User: The target is an Activator of Hsp90 ATPase homologue 1/2-like C-terminal domain-containing protein from Pseudonocardia, possibly a single domain of it.

Target sequence: MTATPGTVTRDPDGRARLTFRRTFPEPVDDVWSAITDPGRCARWFGTWTGDARPGGTVRLSLTSDEDGGGPPSDARIVVCEPPHELAVEIAEESGPPWELAVSLTPDPPSGTVLVFEHVLPDGFSPADAGPGWHWYLDRLAATLSDSAMPDWEETLAANGPHYPR

Starting minibinder, 81 residues: SEEKKKREELKKELEKVFEEVLEEIKKKRKKEGKDSYTLEEMWKLFYKRMKKAVKKSGVKDIFFIKQLENKYYKRLKKALQ

This is the structural model for those sequences.
Amino acid sequence: MTATPGTVTRDPDGRARLTFRRTFPEPVDDVWSAITDPGRCARWFGTWTGDARPGGTVRLSLTSDEDGGGPPSDARIVVCEPPHELAVEIAEESGPPWELAVSLTPDPPSGTVLVFEHVLPDGFSPADAGPGWHWYLDRLAATLSDSAMPDWEETLAANGPHYPR
Amino acid sequence: SEEKKKREELKKELEKVFEEVLEEIKKKRKKEGKDSYTLEEMWKLFYKRMKKAVKKSGVKDIFFIKQLENKYYKRLKKALQ
């Protein structure tokens, strides 16, 4: 089934903020583990090592359609308040960092509400990031439910039009 | 679509860029030995040219570009073996 598309707002400085809200039947601690445990994170997002405490830096390689192994980037941990809040800045060699945040809250009786946000740098539109985050969040859902990973091209075709330029 | 066309044109250009960079690496290694280029150095050489091609193409989708980066990073890593 198609998950809820992300939405766009504007921050006071004029930058677009892309926000996804997803619900999961799994409890908060399980969703948190899927995001933050290196072995679990590697299944849907990327491999990482390093110091994951606030102020620390991890080395992160994002996965793609193929198994991991992309060039590593530094990701600075801005906020880490288990099991509820994680904010990171992923370095880009040729542009501004990716400013990302996720929050997890209970969805009674036993589930989780996930809110994911990406503050887009100047010159980028929701269409430049939205379909990819939609895909990664669908991959997260697949790892939680032990179901097949979503296809990139199918996700783009089905969900791309939801994200305006 | 226009976006699909831009992406296909970028893919073709990057294959050309990759072949050129790989040839430069092979020439340097032939002259100076197999250890004359590290993966990091080879990646920096390719990445610099890749980013110019990406900018010229008008393709901005950050994950499409990341997928290309992953593709070529893996190919360069394999070339060291």
């Amino acid at each position: 089934m198609t998950a809820t598309p992300g939405t766009v707002t504007r921050d006071p400085d004029g930058r677009a903020r892309l926000t996804f809200r997803r619900t999961f039947p799994e409890p908060v601690d399980d969703v948190w583990s899927a995001i933050t445990d290196p072995g679990r994170c590697a299944r849907w997002f990327g491999t990482w090592t390093g110091d994951a405490r606030p102020g620390g830096t991890v080395r992160l390689s994002l996965t793609s359609d193929e198994d991991g192994g992309g060039p590593p980037s530094d990701a600075r941990i801005v906020v880490c308040e288990p099991p509820h809040e994680l904010a990171v800045e992923i370095a880009e060699e040729s542009g501004p960092p990716w400013e990302l945040a996720v929050s997890l809250t209970p969805d009674p009786p036993s589930g989780t509400v996930l809110v994911f946000e990406h503050v887009l740098p100047d010159g980028f539109s929701p269409a430049d990031a939205g379909p990819g985050w939609h895909w990664y969040l669908d991959r997260l859902a697949a790892t939680l439910s032990d179901s097949a990973m979503p296809d990139w091209e199918e996700t783009l075709a089905a969900n791309g039009p939801h994200y305006p330029r | 679509s226009e976006e699909k066309k831009k992406r296909e044109e970028l893919k073709k250009e990057l294959e050309k860029v990759f072949e050129e960079v790989l040839e430069e690496i092979k020439k340097k290694r032939k002259k100076e030995g197999k250890d004359s280029y590290t993966l990091e150095e080879m990646w920096k050489l390719f990445y610099k040219r890749m980013k110019k091609a990406v900018k010229k193409s008008g393709v901005k989708d950050i994950f499409f570009i990341k997928q290309l980066e992953n593709k070529y990073y893996k190919r360069l890593k394999k070339a060291l073996q």

Where does the binder sit?

Advisor: Its third helix lies across an aromatic patch of the target, including W98, F124, W133 and W152, and along the target's stretch from L62 to P71. Its second helix faces the target's acidic loop at E92 and E93. All structures and outcomes here are computed predictions, so real binding may differ.

User: Taking the best design so far as the parent each time, what does E69→A/N70→T do in helix 3?

Advisor: It is predicted to bind worse. Binder N70 hydrogen-bonds to the backbone of target L62, whereas threonine keeps only the contact with target G70. Alanine at 69 removes a negative charge near target E92 but nearly loses touch with target P71. Either loss could outweigh the reduced repulsion.

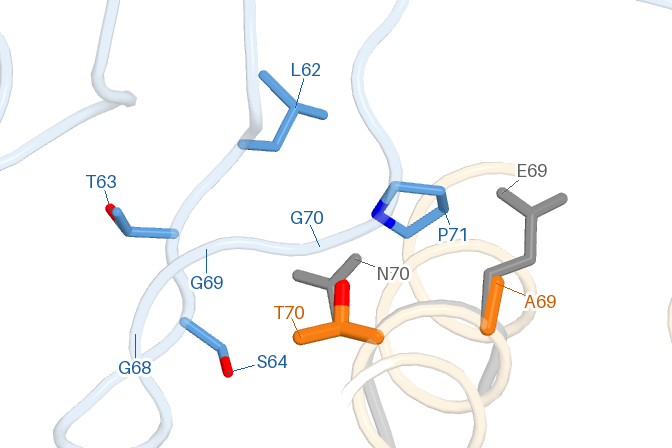
E69→A/N70→T beside target L62, G70 and P71, with old side chains gray, new ones orange and target residues blue. Here and below, any dashes link polar atoms that lie close in one sampled model; the description keeps to bonds found in a majority of the models.

User: What about D61→N/I62→Y, where a loop enters helix 3?

Advisor: This variant scores below the parent. Position 61 stays peripheral. Binder I62 nestles against target W98, F124 and A129; tyrosine adds a hydrogen bond to target E92 but leaves A129. Binder K60 and K66 also lose contacts, suggesting that the ring displaces its neighbours.

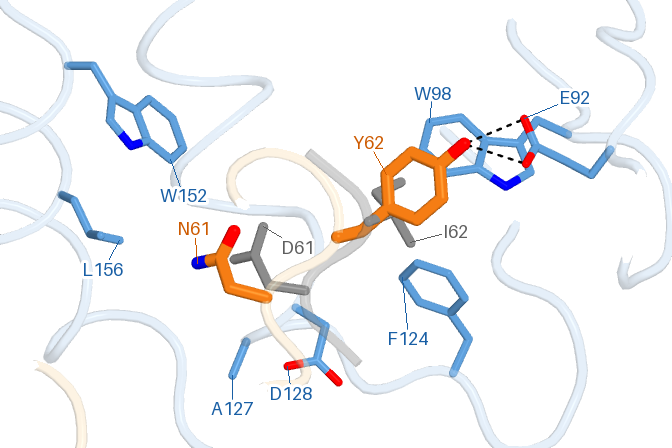
D61→N/I62→Y with target E92, W98, F124 and D128.

User: And F63→Y/F64→E, early in helix 3?

Advisor: These changes are expected to hurt. Binder F63 fills a pocket lined by target W98, A129, G132, W133, Y136 and W152. Tyrosine shifts toward target S64 and W135, perhaps because its hydroxyl is costly to bury. Binder E64 hydrogen-bonds to target W152 while binder Q67 loses that bond, and the new charge lies near target E153.

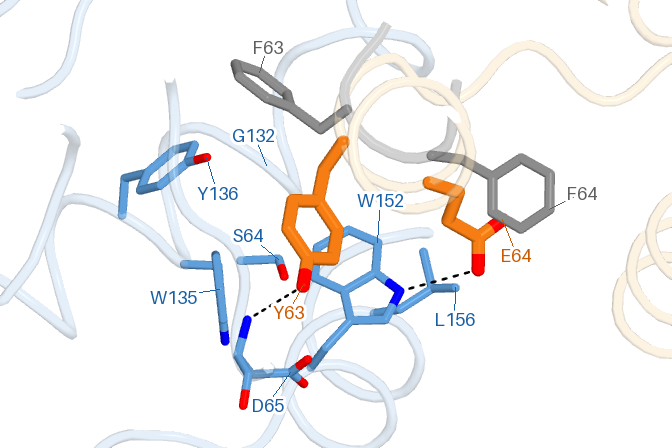
F63→Y/F64→E with target S64, W135, Y136 and W152.

User: How does I62→Y/N70→K fare?

Advisor: It is predicted to bind far worse. The changes replace both the isoleucine against target W98 and F124 and the asparagine bonded to target L62. The binder cannot be placed reliably, so there are no new contacts to interpret.

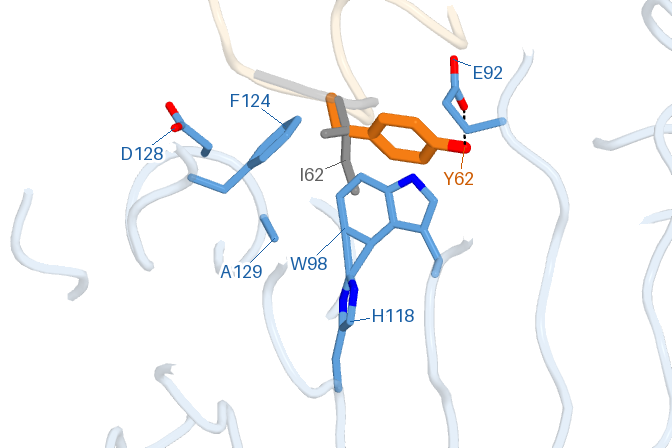
I62→Y with target W98, F124 and A129.

User: What happens with I62→T/K66→Y, both in helix 3?

Advisor: The pair is predicted to diminish binding. Threonine adds a hydrogen bond to the backbone of target D128 but gives up target F124 and A129. Tyrosine at 66 still meets target L62, yet loses lysine's salt bridge to target E92 and its contact with W98. Both nonpolar fit and charge pairing seem to suffer.

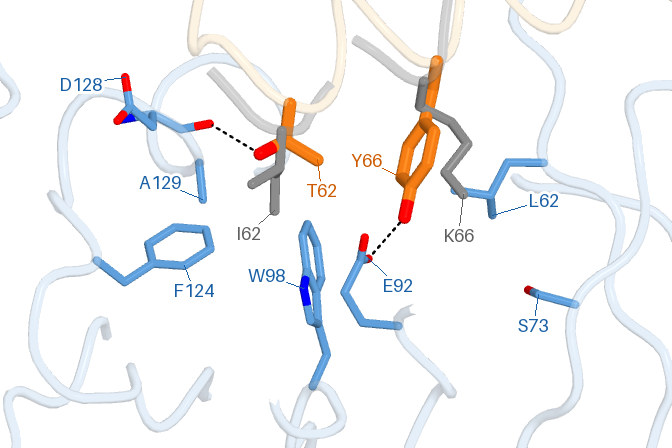
I62→T/K66→Y with target L62, E92, W98 and D128.

User: And K60→N, in the loop before helix 3, with N70→H?

Advisor: It scores level with the parent, which stays. Asparagine at 60 preserves the hydrogen bond to target G123's backbone and touches target F124. Histidine trades the bond to target L62's backbone for one to target S64. Salt bridges form elsewhere, while binder Q67 loses its bond to target W152, with no net gain.

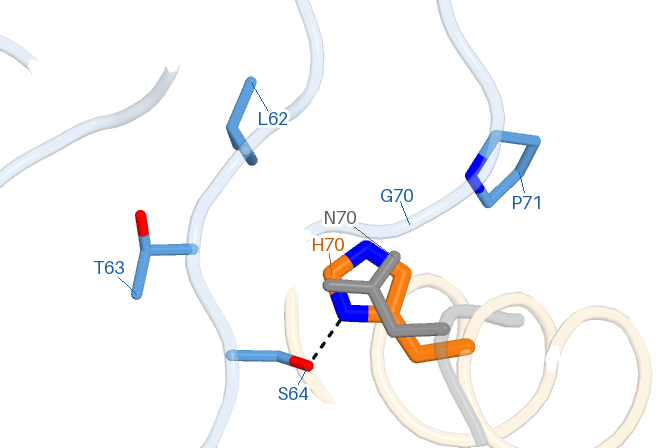
N70→H with target L62, S64 and G70.

User: What about E32→D/D61→A?

Advisor: Predicted binding is essentially unchanged, and neither change is kept. Position 32, in helix 1, has no stable target contact with either side chain, and position 61 only grazes target D128 before and after.

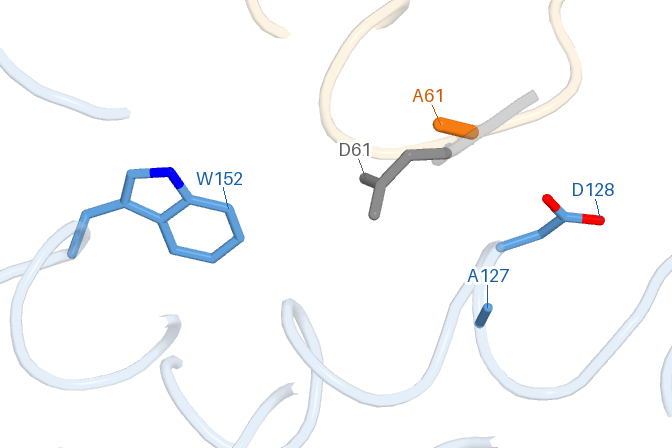
D61→A with target A127, D128 and W152.

User: What does Y47→R/N70→H do, across helices 2 and 3?

Advisor: It is predicted to bind better and becomes the parent. Arginine rests against target E93, as tyrosine does, and its charge may suit that acidic loop. Histidine again lies against target L62, S64 and G70, hydrogen-bonding to S64. Since histidine brings no gain alongside K60→N, it cannot take the credit alone.

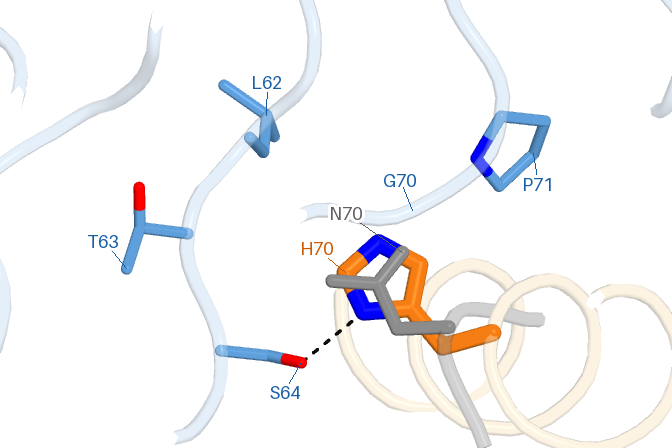
N70→H beside target L62, T63, S64 and G70.

User: And K31→E/R47→E?

Advisor: This scores above the parent, so both changes carry forward. Position 31, in helix 1, makes no lasting target contact. Glutamate at 47 still touches target E93 despite their like charges, while binder K51 leaves target S94 and forms a salt bridge with target E92. That bridge may contribute, but the contacts at 47 do not explain the gain.

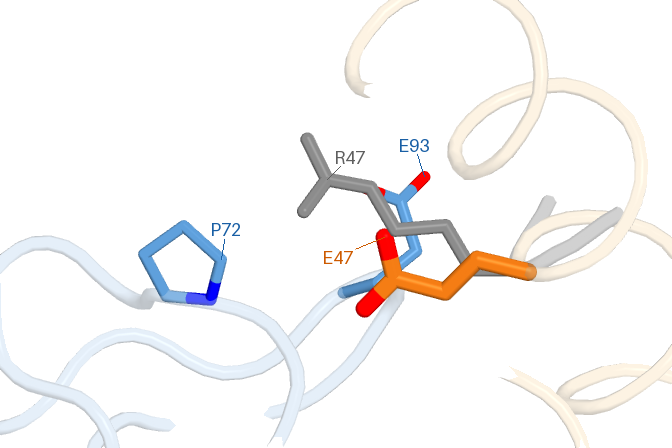
R47→E with target P72 and E93.

User: How about K44→E/K66→R?

Advisor: It is expected to hurt. Position 44, in helix 2, loses a glancing contact with target E93. Arginine at 66 retains the salt bridge to target E92 but no longer lies against target W98, and binder K51 loses its own bridge. Lysine's slimmer tip may fit better here.

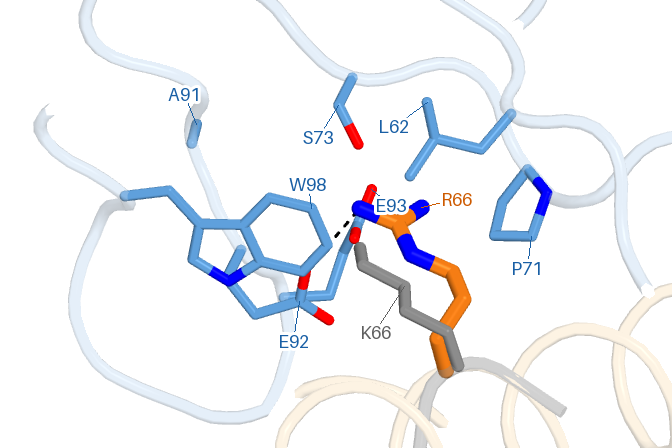
K66→R with target L62, E92 and W98.

User: What comes of E40→M/D61→E?

Advisor: The variant scores far below the parent. In helix 2, methionine exchanges a salt bridge with target R59 for contact with target P72. The longer acid at 61 moves from target D128 to pair with target R165. Binder E47 and E69 lose their contacts with target E93 and P71, hinting at a shifted fit.

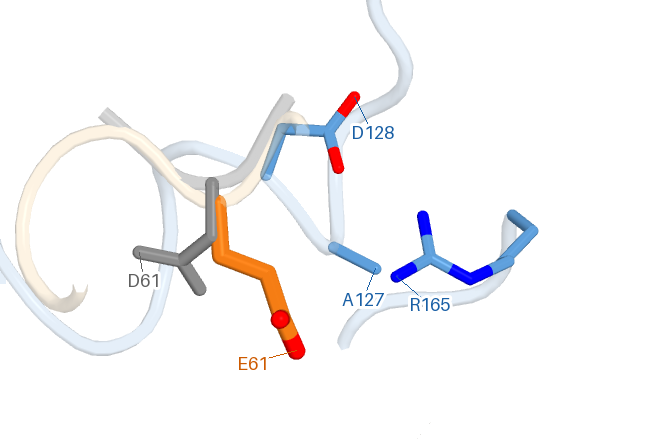
D61→E with target A127, D128 and R165.

User: And Q67→E/Y73→F, in helix 3?

Advisor: They are expected to make little difference, and the parent stays. Glutamate loses glutamine's contact with target W152. Phenylalanine covers target G70 and P71 just as tyrosine does, suggesting that the ring matters more than the hydroxyl.

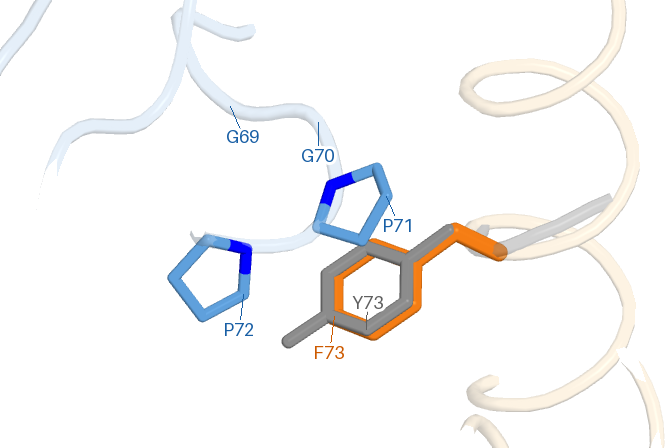
Y73→F with target G70 and P71.

User: What about E47→Q/I62→V?

Advisor: This is predicted to diminish binding sharply. Valine keeps isoleucine's partners, though with one carbon fewer it may fill the space less well. Glutamine only brushes target E93, binder K51 loses its bridge to target E92, and binder E69 leaves target P71. Either change could be responsible.

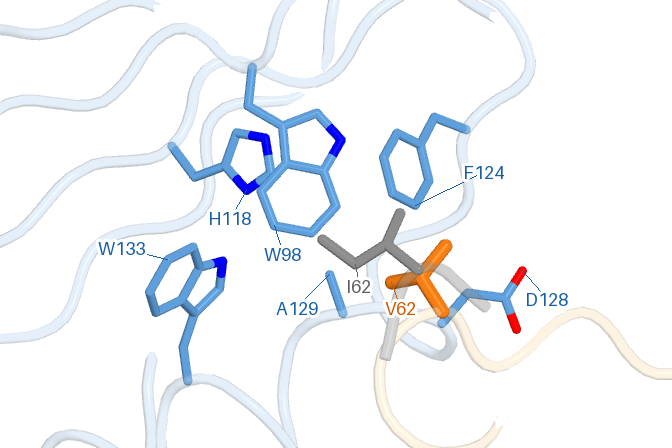
I62→V with target W98, F124, D128 and A129.

User: How does E3→V/H70→N compare?

Advisor: It is predicted to bind worse. Position 3, in helix 1, skims target R165 either way. The restored asparagine hydrogen-bonds to target L62's backbone and S64, but lacks histidine's contact with target G69. The ring's broader surface may count for more than those bonds, although the contacts leave this unsettled.

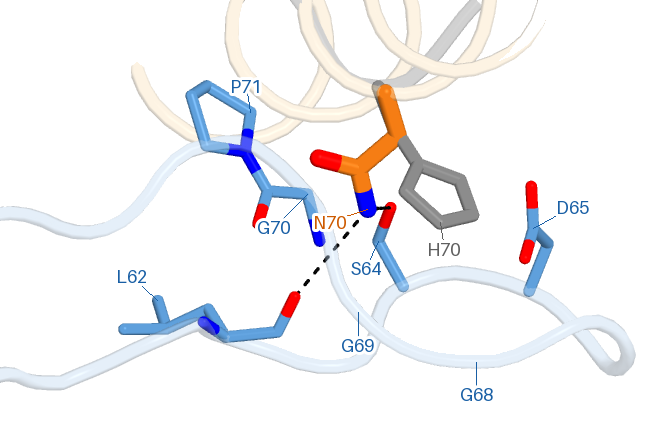
H70→N with target L62, S64, G69 and G70.

User: And K51→V/Q67→R, in helices 2 and 3?

Advisor: Together they are predicted to boost binding, giving a new parent. Valine surrenders the salt bridge to target E92 but settles against target E93 and S94, and binder V54 now reaches S94 too. Arginine keeps the contact with target W152 and adds a hydrogen bond to target S64's backbone. A closer fit on both helices plausibly repays the lost bridge.

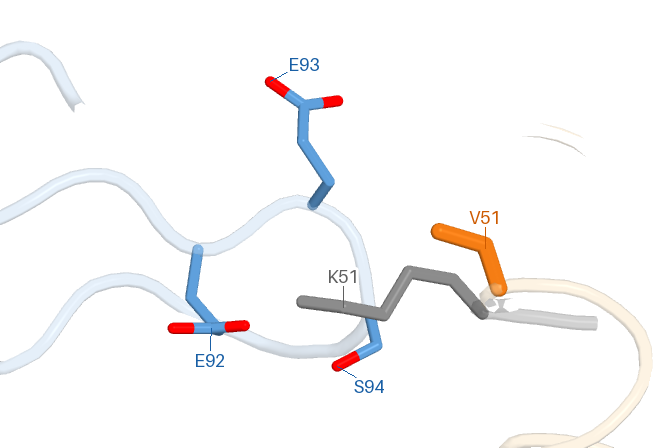
K51→V with target E92, E93 and S94.

User: What does W43→Y/Q81→E do?

Advisor: It scores about the same, so the parent stands. Either aromatic ring at 43, in helix 2, leans on target P71, and the binder's terminal residue 81 has no persistent contact in either form.

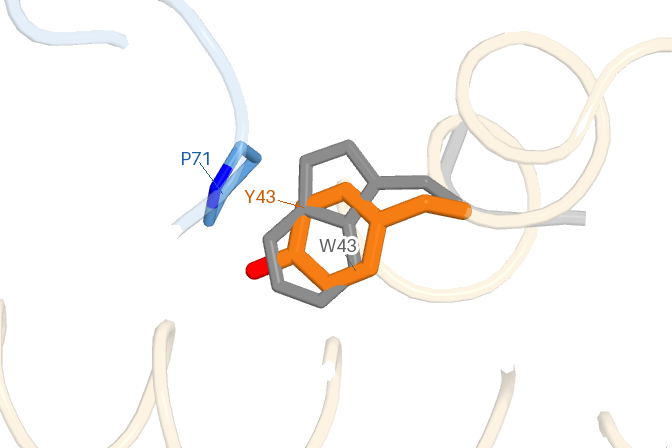
W43→Y with target P71.

User: Which design comes out best overall?

Advisor: The one carrying K31→E/Y47→E/K51→V/Q67→R/N70→H. It is predicted to bind far better than the start, with a confidently modelled interface.

Final sequence: SEEKKKREELKKELEKVFEEVLEEIKKKRKEEGKDSYTLEEMWKLFEKRMVKAVKKSGVKDIFFIKRLEHKYYKRLKKALQ

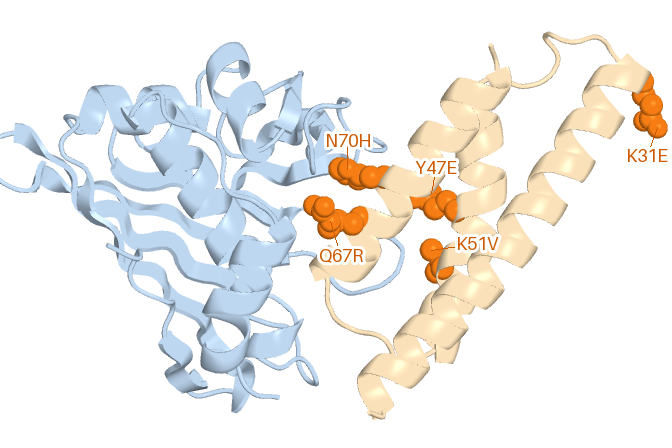
The whole final complex, with the target pale blue, the binder pale orange and side chains that differ from the start as orange spheres.

User: What does this target want from a binder?

Advisor: The predictions favor a nonpolar anchor of binder I62 and F63 in the patch around target W98, with binder K66 lying against that tryptophan and pairing with target E92. They also favor binder R67 and H70, which combine broad contact with hydrogen bonds to target S64. Aromatic rings at binder 43 and 73 cover target P71, with some freedom in ring type, while binder E47, V51 and V54 meet target E93 and S94.

Because the changes come in pairs, these individual preferences are inferences. With that caution, the predictions argue against tyrosine, threonine or valine at binder 62, tyrosine at 63, tyrosine or arginine at 66, and threonine or lysine at 70. They also discourage gaining a polar bond at the expense of the anchor's close nonpolar fit.